Client: My target is a response regulator receiver protein from Maridesulfovibrio: MATSIRSHIKGKLKGKHILLADDEVLTTAEYENALIEAGCKLTRVKSIEEAYQSINKNKNNIDFIILDLDLHTVPTELKNYILEMGDNCTTNKAQVLGLYLCESKINISYCYYSVVANSYWRNKFEKDVNVYDKFDLAPIDLVEKIYETYVDQDKK

My starting design is an 83-residue minibinder: MREKTPEEKKETRLPRMEEWIAILEEVRENIKNVPKEDILLAISRILKIIENRLASGNVSPEEREGMIKLLEAIREVLEALEQ

Backbone model:
Amino acid sequence: MATSIRSHIKGKLKGKHILLADDEVLTTAEYENALIEAGCKLTRVKSIEEAYQSINKNKNNIDFIILDLDLHTVPTELKNYILEMGDNCTTNKAQVLGLYLCESKINISYCYYSVVANSYWRNKFEKDVNVYDKFDLAPIDLVEKIYETYVDQDKK
Amino acid sequence: MREKTPEEKKETRLPRMEEWIAILEEVRENIKNVPKEDILLAISRILKIIENRLASGNVSPEEREGMIKLLEAIREVLEALEQ
């Protein structure tokens, strides 16, 4: 049975507030369930605009952001980043949020988690962001990856 | 952080497909209670994964069988939507 796998993640993210930005709701329910079982507070948004507003209203209270790449509804404030992406803007429009976080020096850890992970545009602003493929990283693995961000013993 | 080996990726992908099949079966059984827009977006994302995986050219027999079952589950949901 997979009982040890579920107990493996239980409580690991207790006390964390995670923002999940993904407009597909049926397959992401398993990710939401895994995150809730890990003990985090979860805010779910379905667009770039909603994520942008949530970040700005709650930036001192959000500990981690999980971004699908293929999101839509770019707010006026972030349209410059679409222009900067230029021809590199494909199914990866959510990267405007990553660029925004970096240029605004908003200190919130984040990753991309997407079926189109291969559309990620490697750029000079997002130097150490993790990009995960939903086919290769199960919800339990995602919880583990986020947990590793907080218990990494390497000092830098 | 190391990248997963091909074997580790395979071990992840098979259960992922089984989970998606189970989700689609539940959707079919509850077709009237799930918004059509949500169903179509999920199908679109699953089809994109299948397309990307088939383009890779290294699909194991087990993965191929899972993809066939997944496509069958999609077809059954689409048929239920027409009713």

What does the site look like?

Consultant: The target presents an acidic cluster around Asp23, Glu24, Asp68 and Asp70, with nonpolar surfaces at Leu26, Val115 and Phe135. The binder lays its first two helices across them. Every structure and binding effect we discuss is computed, not measured.

Client: Does a candidate with isoleucine in place of Arg13, phenylalanine in place of Met17 and lysine in place of Ile46 bind more weakly?

Consultant: Yes, it is predicted to be weaker. In the first helix, Ile13 and Phe17 still touch target Phe135, but position 13 loses its salt bridge to target Asp136, and binder Lys4 loses its polar contacts too. A new hydrogen bond from Lys46 to target Thr27 apparently cannot compensate.

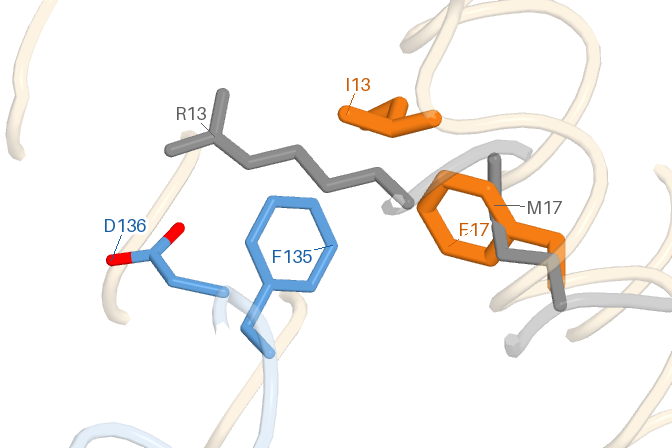
Isoleucine in place of Arg13 and phenylalanine in place of Met17, with old side chains gray, new ones orange, and target Phe135 and Asp136 blue. Throughout, dashed lines are the polar contacts of just the one model drawn; the text follows the consensus of the predictions, so the two can differ.

Client: I'd welcome your opinion on whether tyrosine in place of Glu19, isoleucine in place of Val34 and isoleucine in place of Ala42 push affinity up or down.

Consultant: Far down, in the prediction, with no reliable placement on the target. Originally Glu19 lies against target Glu30, and Val34 and Ala42 against target Leu26. Larger side chains may crowd these spots.

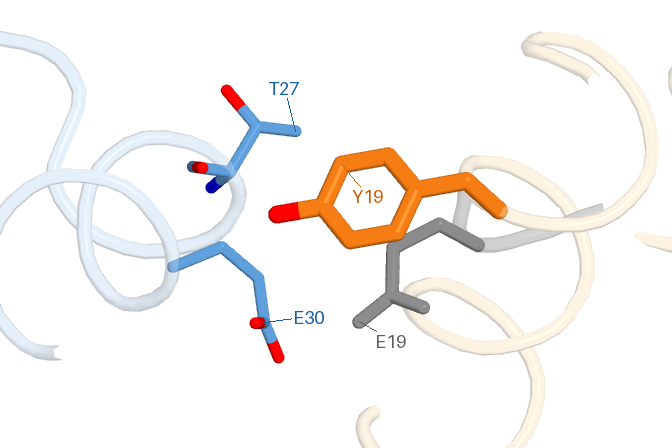
Tyrosine in place of Glu19, overlaid on the earlier pose near target Thr27 and Glu30.

Client: What's the binding outcome of tyrosine in place of Ile23, methionine in place of Ile39 and isoleucine in place of Lys48?

Consultant: A large predicted reduction. The original residues meet target Thr27, graze Leu26 and rest on Val116, respectively. The new complex is too uncertain to show which change does the harm.

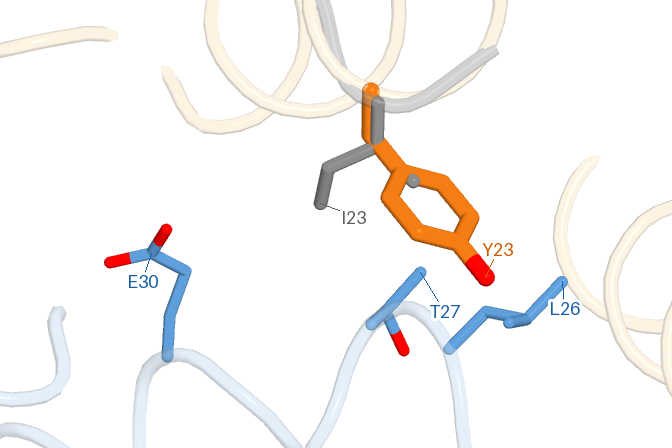
Tyrosine in place of Ile23, overlaid on the earlier pose near target Leu26, Thr27 and Glu30.

Client: What would you expect from glutamine in place of Arg16, aspartate in place of Arg45 and histidine in place of Arg53?

Consultant: Expect much weaker binding, with no dependable pose. Arg45 reaches from the second helix to form salt bridges with target Asp23, Asp68 and Asp70, which would probably repel an aspartate. Arg16's hydrogen bonds and Arg53's contact with target Phe135 are also at stake, so the blame may be shared.

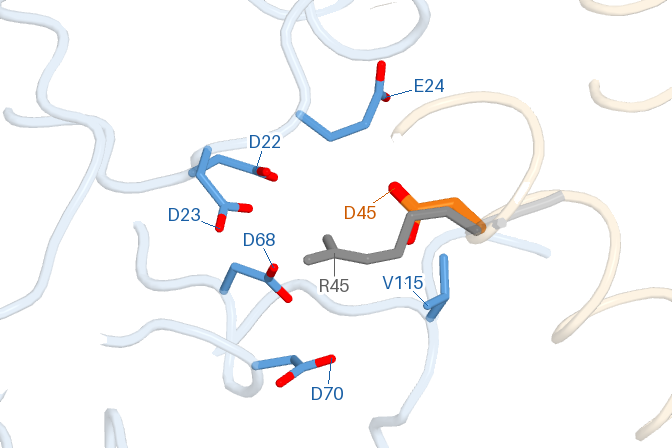
Aspartate in place of Arg45, overlaid on the earlier pose near target Asp23, Asp68 and Asp70.

Client: Does glutamate in place of Arg13 make this a weaker binder?

Consultant: Yes, far weaker by prediction, and its position on the target becomes uncertain. Arg13 lies against target Phe135 and pairs with Asp136. Reversing its charge likely turns that attraction into repulsion.

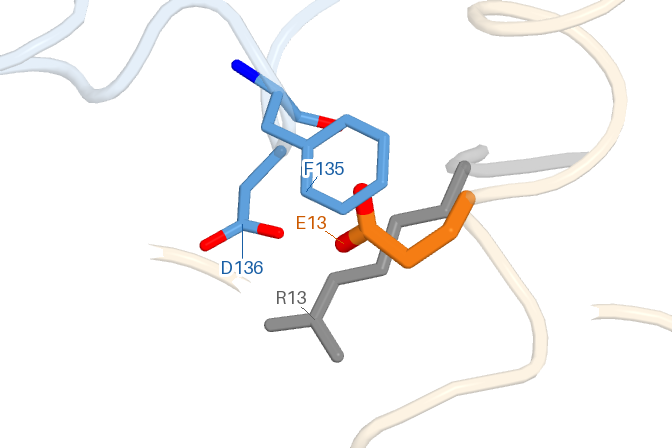
Glutamate in place of Arg13, overlaid on the earlier pose near target Phe135 and Asp136.

Client: In your opinion, does alanine in place of Glu82 push affinity up or down?

Consultant: Up, as computed. Neither residue makes a lasting contact with the target from this spot in the third helix, so the interface doesn't explain the gain. This candidate replaces the starting design as the running best.

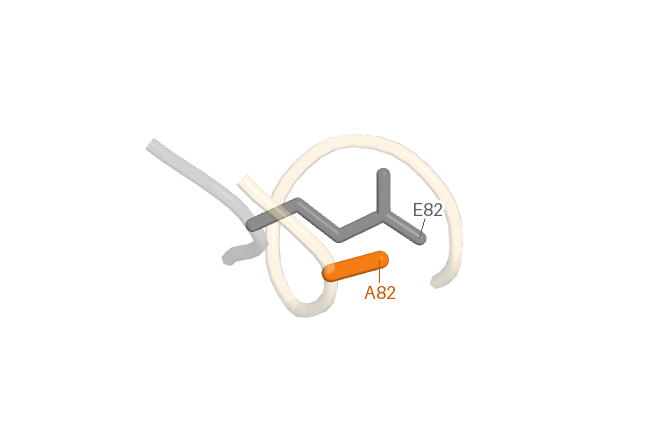
Alanine in place of Glu82, with no target residue near enough to draw.

Client: What's the outcome of isoleucine in place of Met17, alanine in place of Leu41 and leucine in place of Arg53?

Consultant: A large reduction in predicted binding, without a trustworthy pose. Met17 and Arg53 both touch target Phe135, while Leu41 covers target Asp23 and Glu24. Reshaping or shortening them together may loosen both patches.

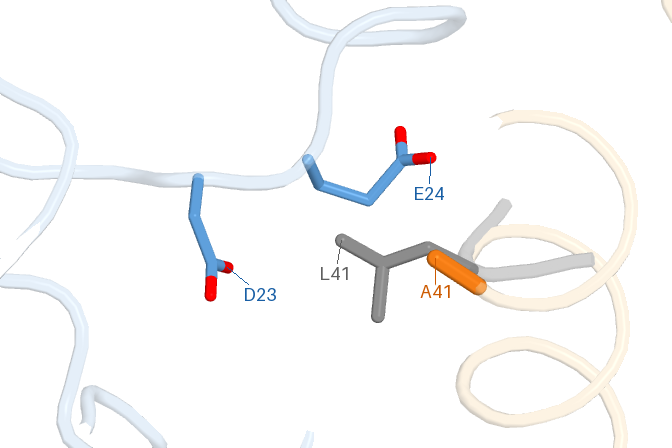
Alanine in place of Leu41, beside target Asp23 and Glu24.

Client: What would you expect from isoleucine in place of Arg13 by itself?

Consultant: Expect much weaker binding. Isoleucine keeps the contact with target Phe135 but cannot pair with Asp136, and binder Lys9 also loses touch with that aspartate. Taken with the glutamate result, this suggests that position 13 needs its positive charge.

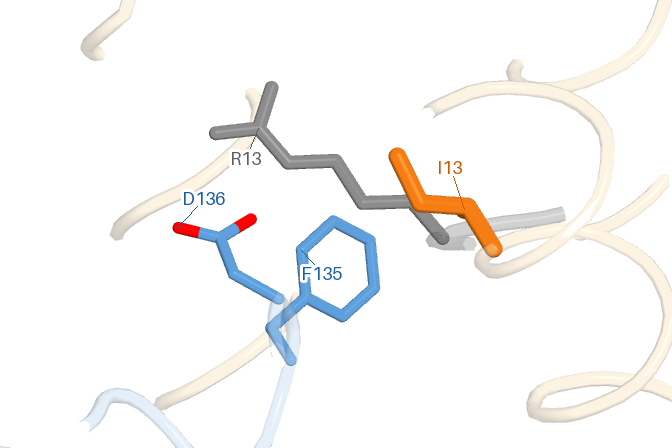
Isoleucine in place of Arg13, beside target Phe135 and Asp136.

Client: Do serine in place of Glu19, threonine in place of Ile23 and histidine in place of Arg53 weaken the binder?

Consultant: No, they are predicted to strengthen it. Glu19 puts a negative charge beside target Glu30, whereas Ser19 offers it a hydrogen bond. Position 23 shifts from target Thr27 to Leu26, and His53 stays on target Phe135 while adding a hydrogen bond to Asp133. Less repulsion and better polar pairing plausibly outweigh the loss of binder Lys4's salt bridge, though no change is isolated. All three join the running best.

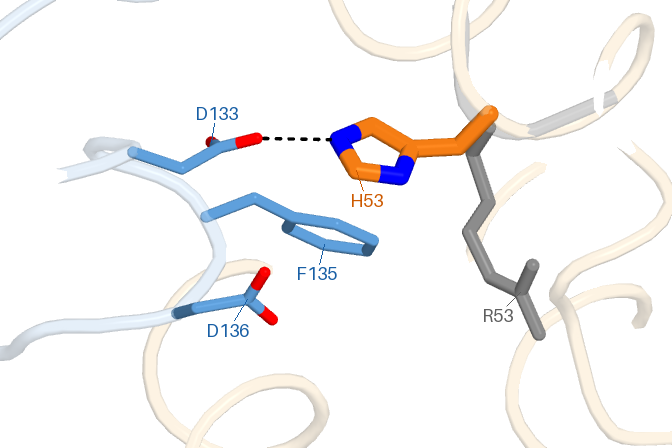
Histidine in place of Arg53, beside target Asp133, Phe135 and Asp136.

Client: I'd welcome your view on which way phenylalanine in place of Trp20 moves affinity.

Consultant: Down, as modelled. From the first helix, tryptophan spans target Thr27 and Phe135, while the smaller ring here reaches only Thr27. That lost contact may matter more than gains elsewhere, such as a hydrogen bond from binder Asn52 to the backbone of target Val115.

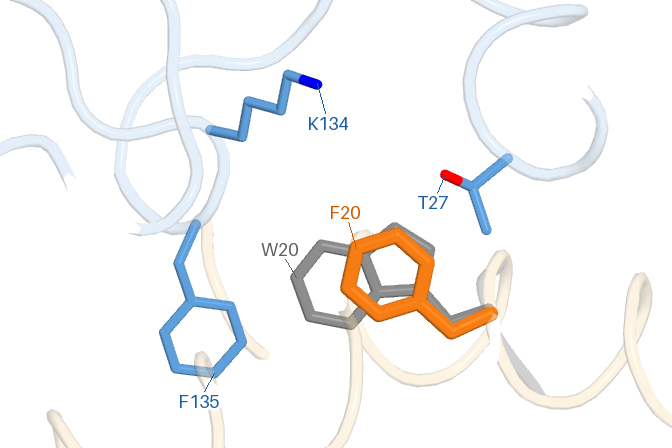
Phenylalanine in place of Trp20, beside target Thr27, Lys134 and Phe135.

Client: What's the outcome of phenylalanine in place of Trp20 together with glutamine in place of Ala22 and alanine in place of Glu29?

Consultant: A reduction in predicted binding. Phe20 again misses target Phe135, and binder His53 loses its hydrogen bond to target Asp133. Positions 22 and 29 have no stable hold on the target before or after.

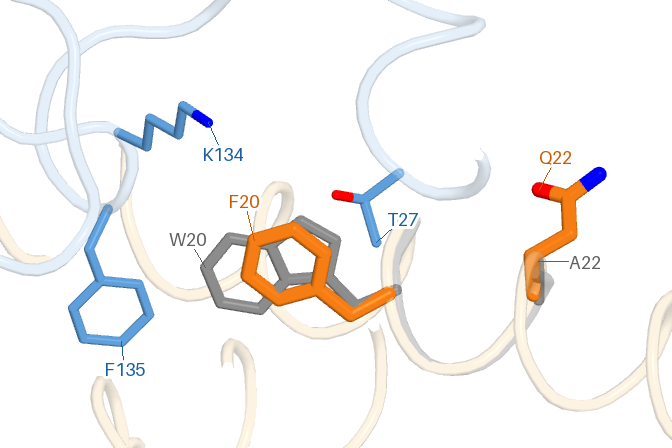
Phenylalanine in place of Trp20 and glutamine in place of Ala22, with target Thr27 and Phe135.

Client: What would you expect from tyrosine in place of Arg16, asparagine in place of Arg45 and valine in place of Ile49?

Consultant: Expect far weaker binding. Asn45 still touches target Val115 but gives up every salt bridge to the acidic cluster. Tyr16 keeps a hydrogen bond to target Tyr31, yet loses the salt bridge that Arg16 now makes with target Glu30. Val49 preserves its contacts, so the missing charges are the likelier cause.

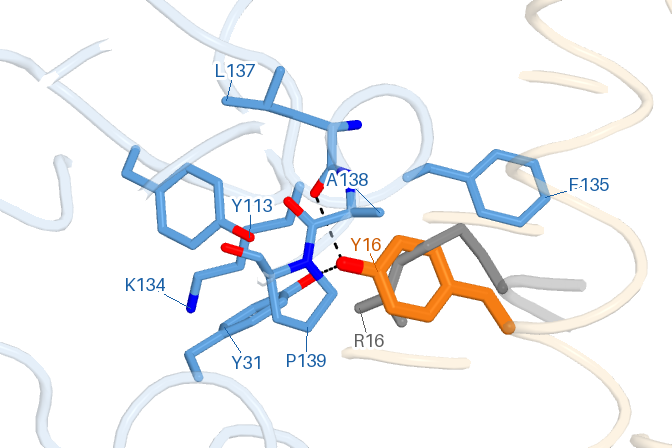
Tyrosine in place of Arg16, beside target Tyr31, Phe135 and Pro139.

Client: Do lysine in place of Met1, tyrosine in place of Arg13 and tyrosine in place of Arg16 make a weaker binder?

Consultant: Yes, a far weaker one by prediction. Tyr13 touches target Asp136 and Tyr16 touches target Phe135, but neutral rings cannot reproduce the arginines' salt bridges, which probably accounts for much of the drop. Position 1 also loses its contact with target Tyr132.

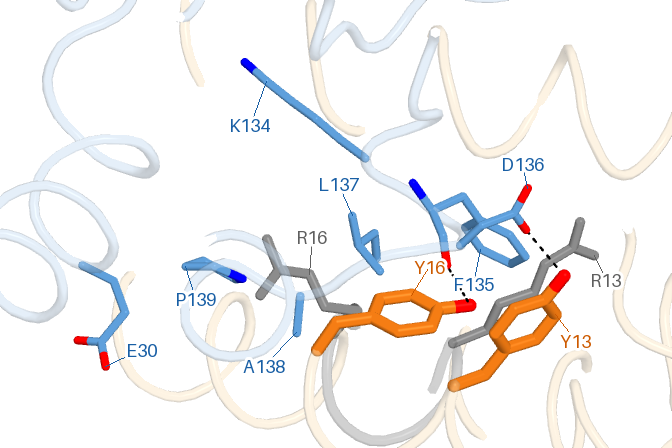
Tyrosines in place of Arg13 and Arg16, with target Glu30, Phe135 and Asp136.

Client: In your view, do glutamate in place of Pro15, phenylalanine in place of Trp20 and threonine in place of Ile46 push affinity up or down?

Consultant: Up, in the prediction. This time Phe20 reaches both Thr27 and Phe135 on the target. Binder Arg16 also meets that phenylalanine, and binder Lys4 regains its salt bridge to target Asp141, though it loses a backbone hydrogen bond. Position 15 stays off the interface, and position 46 only grazes target Thr27. Removing a proline may let the first helix settle so that the smaller ring fits, but the changes cannot be credited separately. All three enter the running best.

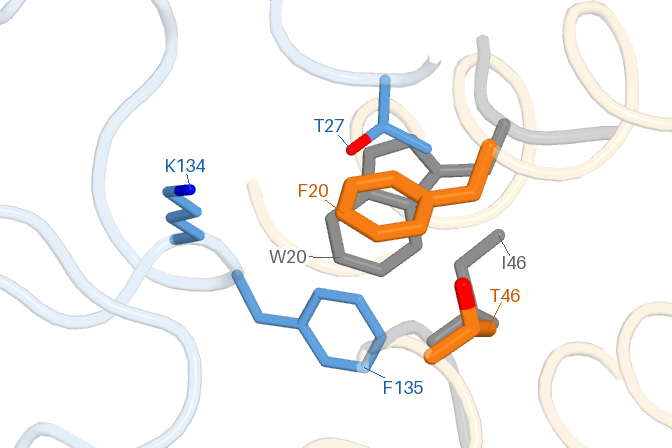
Phenylalanine in place of Trp20 and threonine in place of Ile46, with target Thr27 and Phe135.

Client: What's the binding outcome of asparagine in place of Arg16, lysine in place of Leu41 and phenylalanine in place of His53?

Consultant: A large computed reduction. The short Asn16 no longer reaches target Glu30, Ala138 or Pro139. Phe53 stays against target Phe135 but lacks the ring nitrogen to hydrogen-bond with Asp133. Lys41 gains a salt bridge to target Asp23, apparently too little to offset the losses.

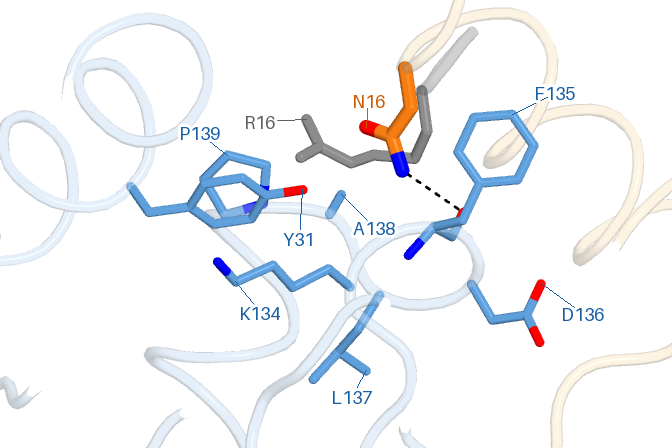
Asparagine in place of Arg16, with target Phe135, Ala138 and Pro139.

Client: What would you expect from aspartate in place of Ala42?

Consultant: Expect much weaker binding. Alanine tucks in from the second helix against target Glu24 and Leu26. Aspartate adds hydrogen bonds to the target backbone from Val25 to Thr27, but brings a negative charge next to Glu24, and binder Phe20 slips off target Phe135. Repulsion and disturbed packing probably cost more than the new bonds return.

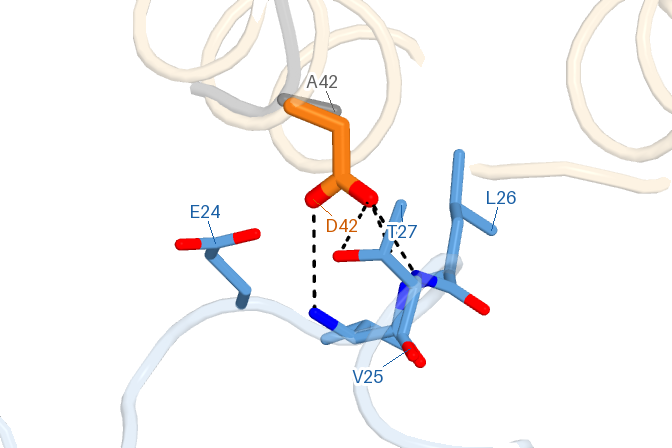
Aspartate in place of Ala42, beside target Glu24, Val25, Leu26 and Thr27.

Client: Do histidine in place of Met1, lysine in place of Glu8 and tyrosine in place of Lys48 weaken binding?

Consultant: Yes, greatly, as predicted. In the running best, Lys48 pairs with target Asp70. Tyrosine lies on target Val115 and Val116 but forfeits that salt bridge. Positions 1 and 8 hardly engage the target, making position 48 the main suspect, though an unproven one.

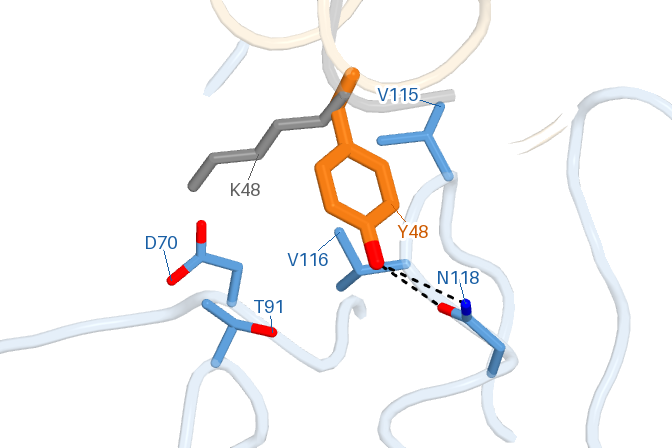
Tyrosine in place of Lys48, beside target Asp70, Val115 and Val116.

Client: I'd welcome your opinion on isoleucine in place of Thr12, asparagine in place of Arg16 and isoleucine in place of Thr23. Does affinity go up or down?

Consultant: Far down, as modelled. Ile12 adds contacts with target Leu137 and Ala138, and Ile23 keeps threonine's partners. Asn16 again loses the salt bridge to target Glu30, while binder Phe20 parts from target Phe135. Extra nonpolar contact seems a poor substitute.

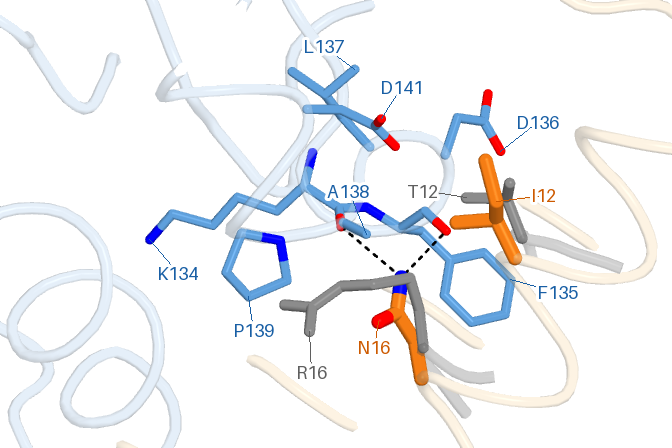
Asparagine in place of Arg16 and isoleucine in place of Thr12, with target Phe135, Leu137 and Ala138.

Client: Which design comes out best overall?

Consultant: The one carrying Glu15, Ser19, Phe20, Thr23, Thr46, His53 and Ala82. It is predicted to bind far better than the start, with a confidently modelled interface. Its sequence is: MREKTPEEKKETRLERMESFIATLEEVRENIKNVPKEDILLAISRTLKIIENHLASGNVSPEEREGMIKLLEAIREVLEALAQ

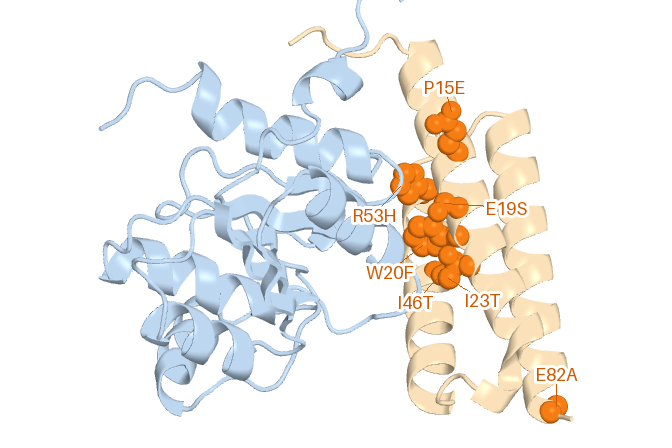
The whole final complex, with the target pale blue, the binder pale orange, and side chains that differ from the start as orange spheres.

Client: So what does this target want from a binder?

Consultant: The predictions favor long, positive side chains facing its acids: binder Arg13 at target Asp136, Arg16 at Glu30, Arg45 at Asp23, Asp68 and Asp70, and Lys48 at Asp70. The case is clearest for Arg13, since the others change only in combinations.

They also favor surrounding target Phe135 with the binder's nonpolar Met17, Ile49 and an aromatic ring at position 20. Phenylalanine serves there alongside Glu15 and Thr46, but falls short of tryptophan as a lone change. Polar residues are favored as a group at binder positions 19, 23 and 53, with serine hydrogen-bonding to target Glu30 and histidine to target Asp133. Binder position 42 appears best kept small and uncharged.

The predictions argue against trading the salt-bridging arginines for neutral residues, placing acids beside the target's acids, and probably adding bulk near target Leu26 and Thr27.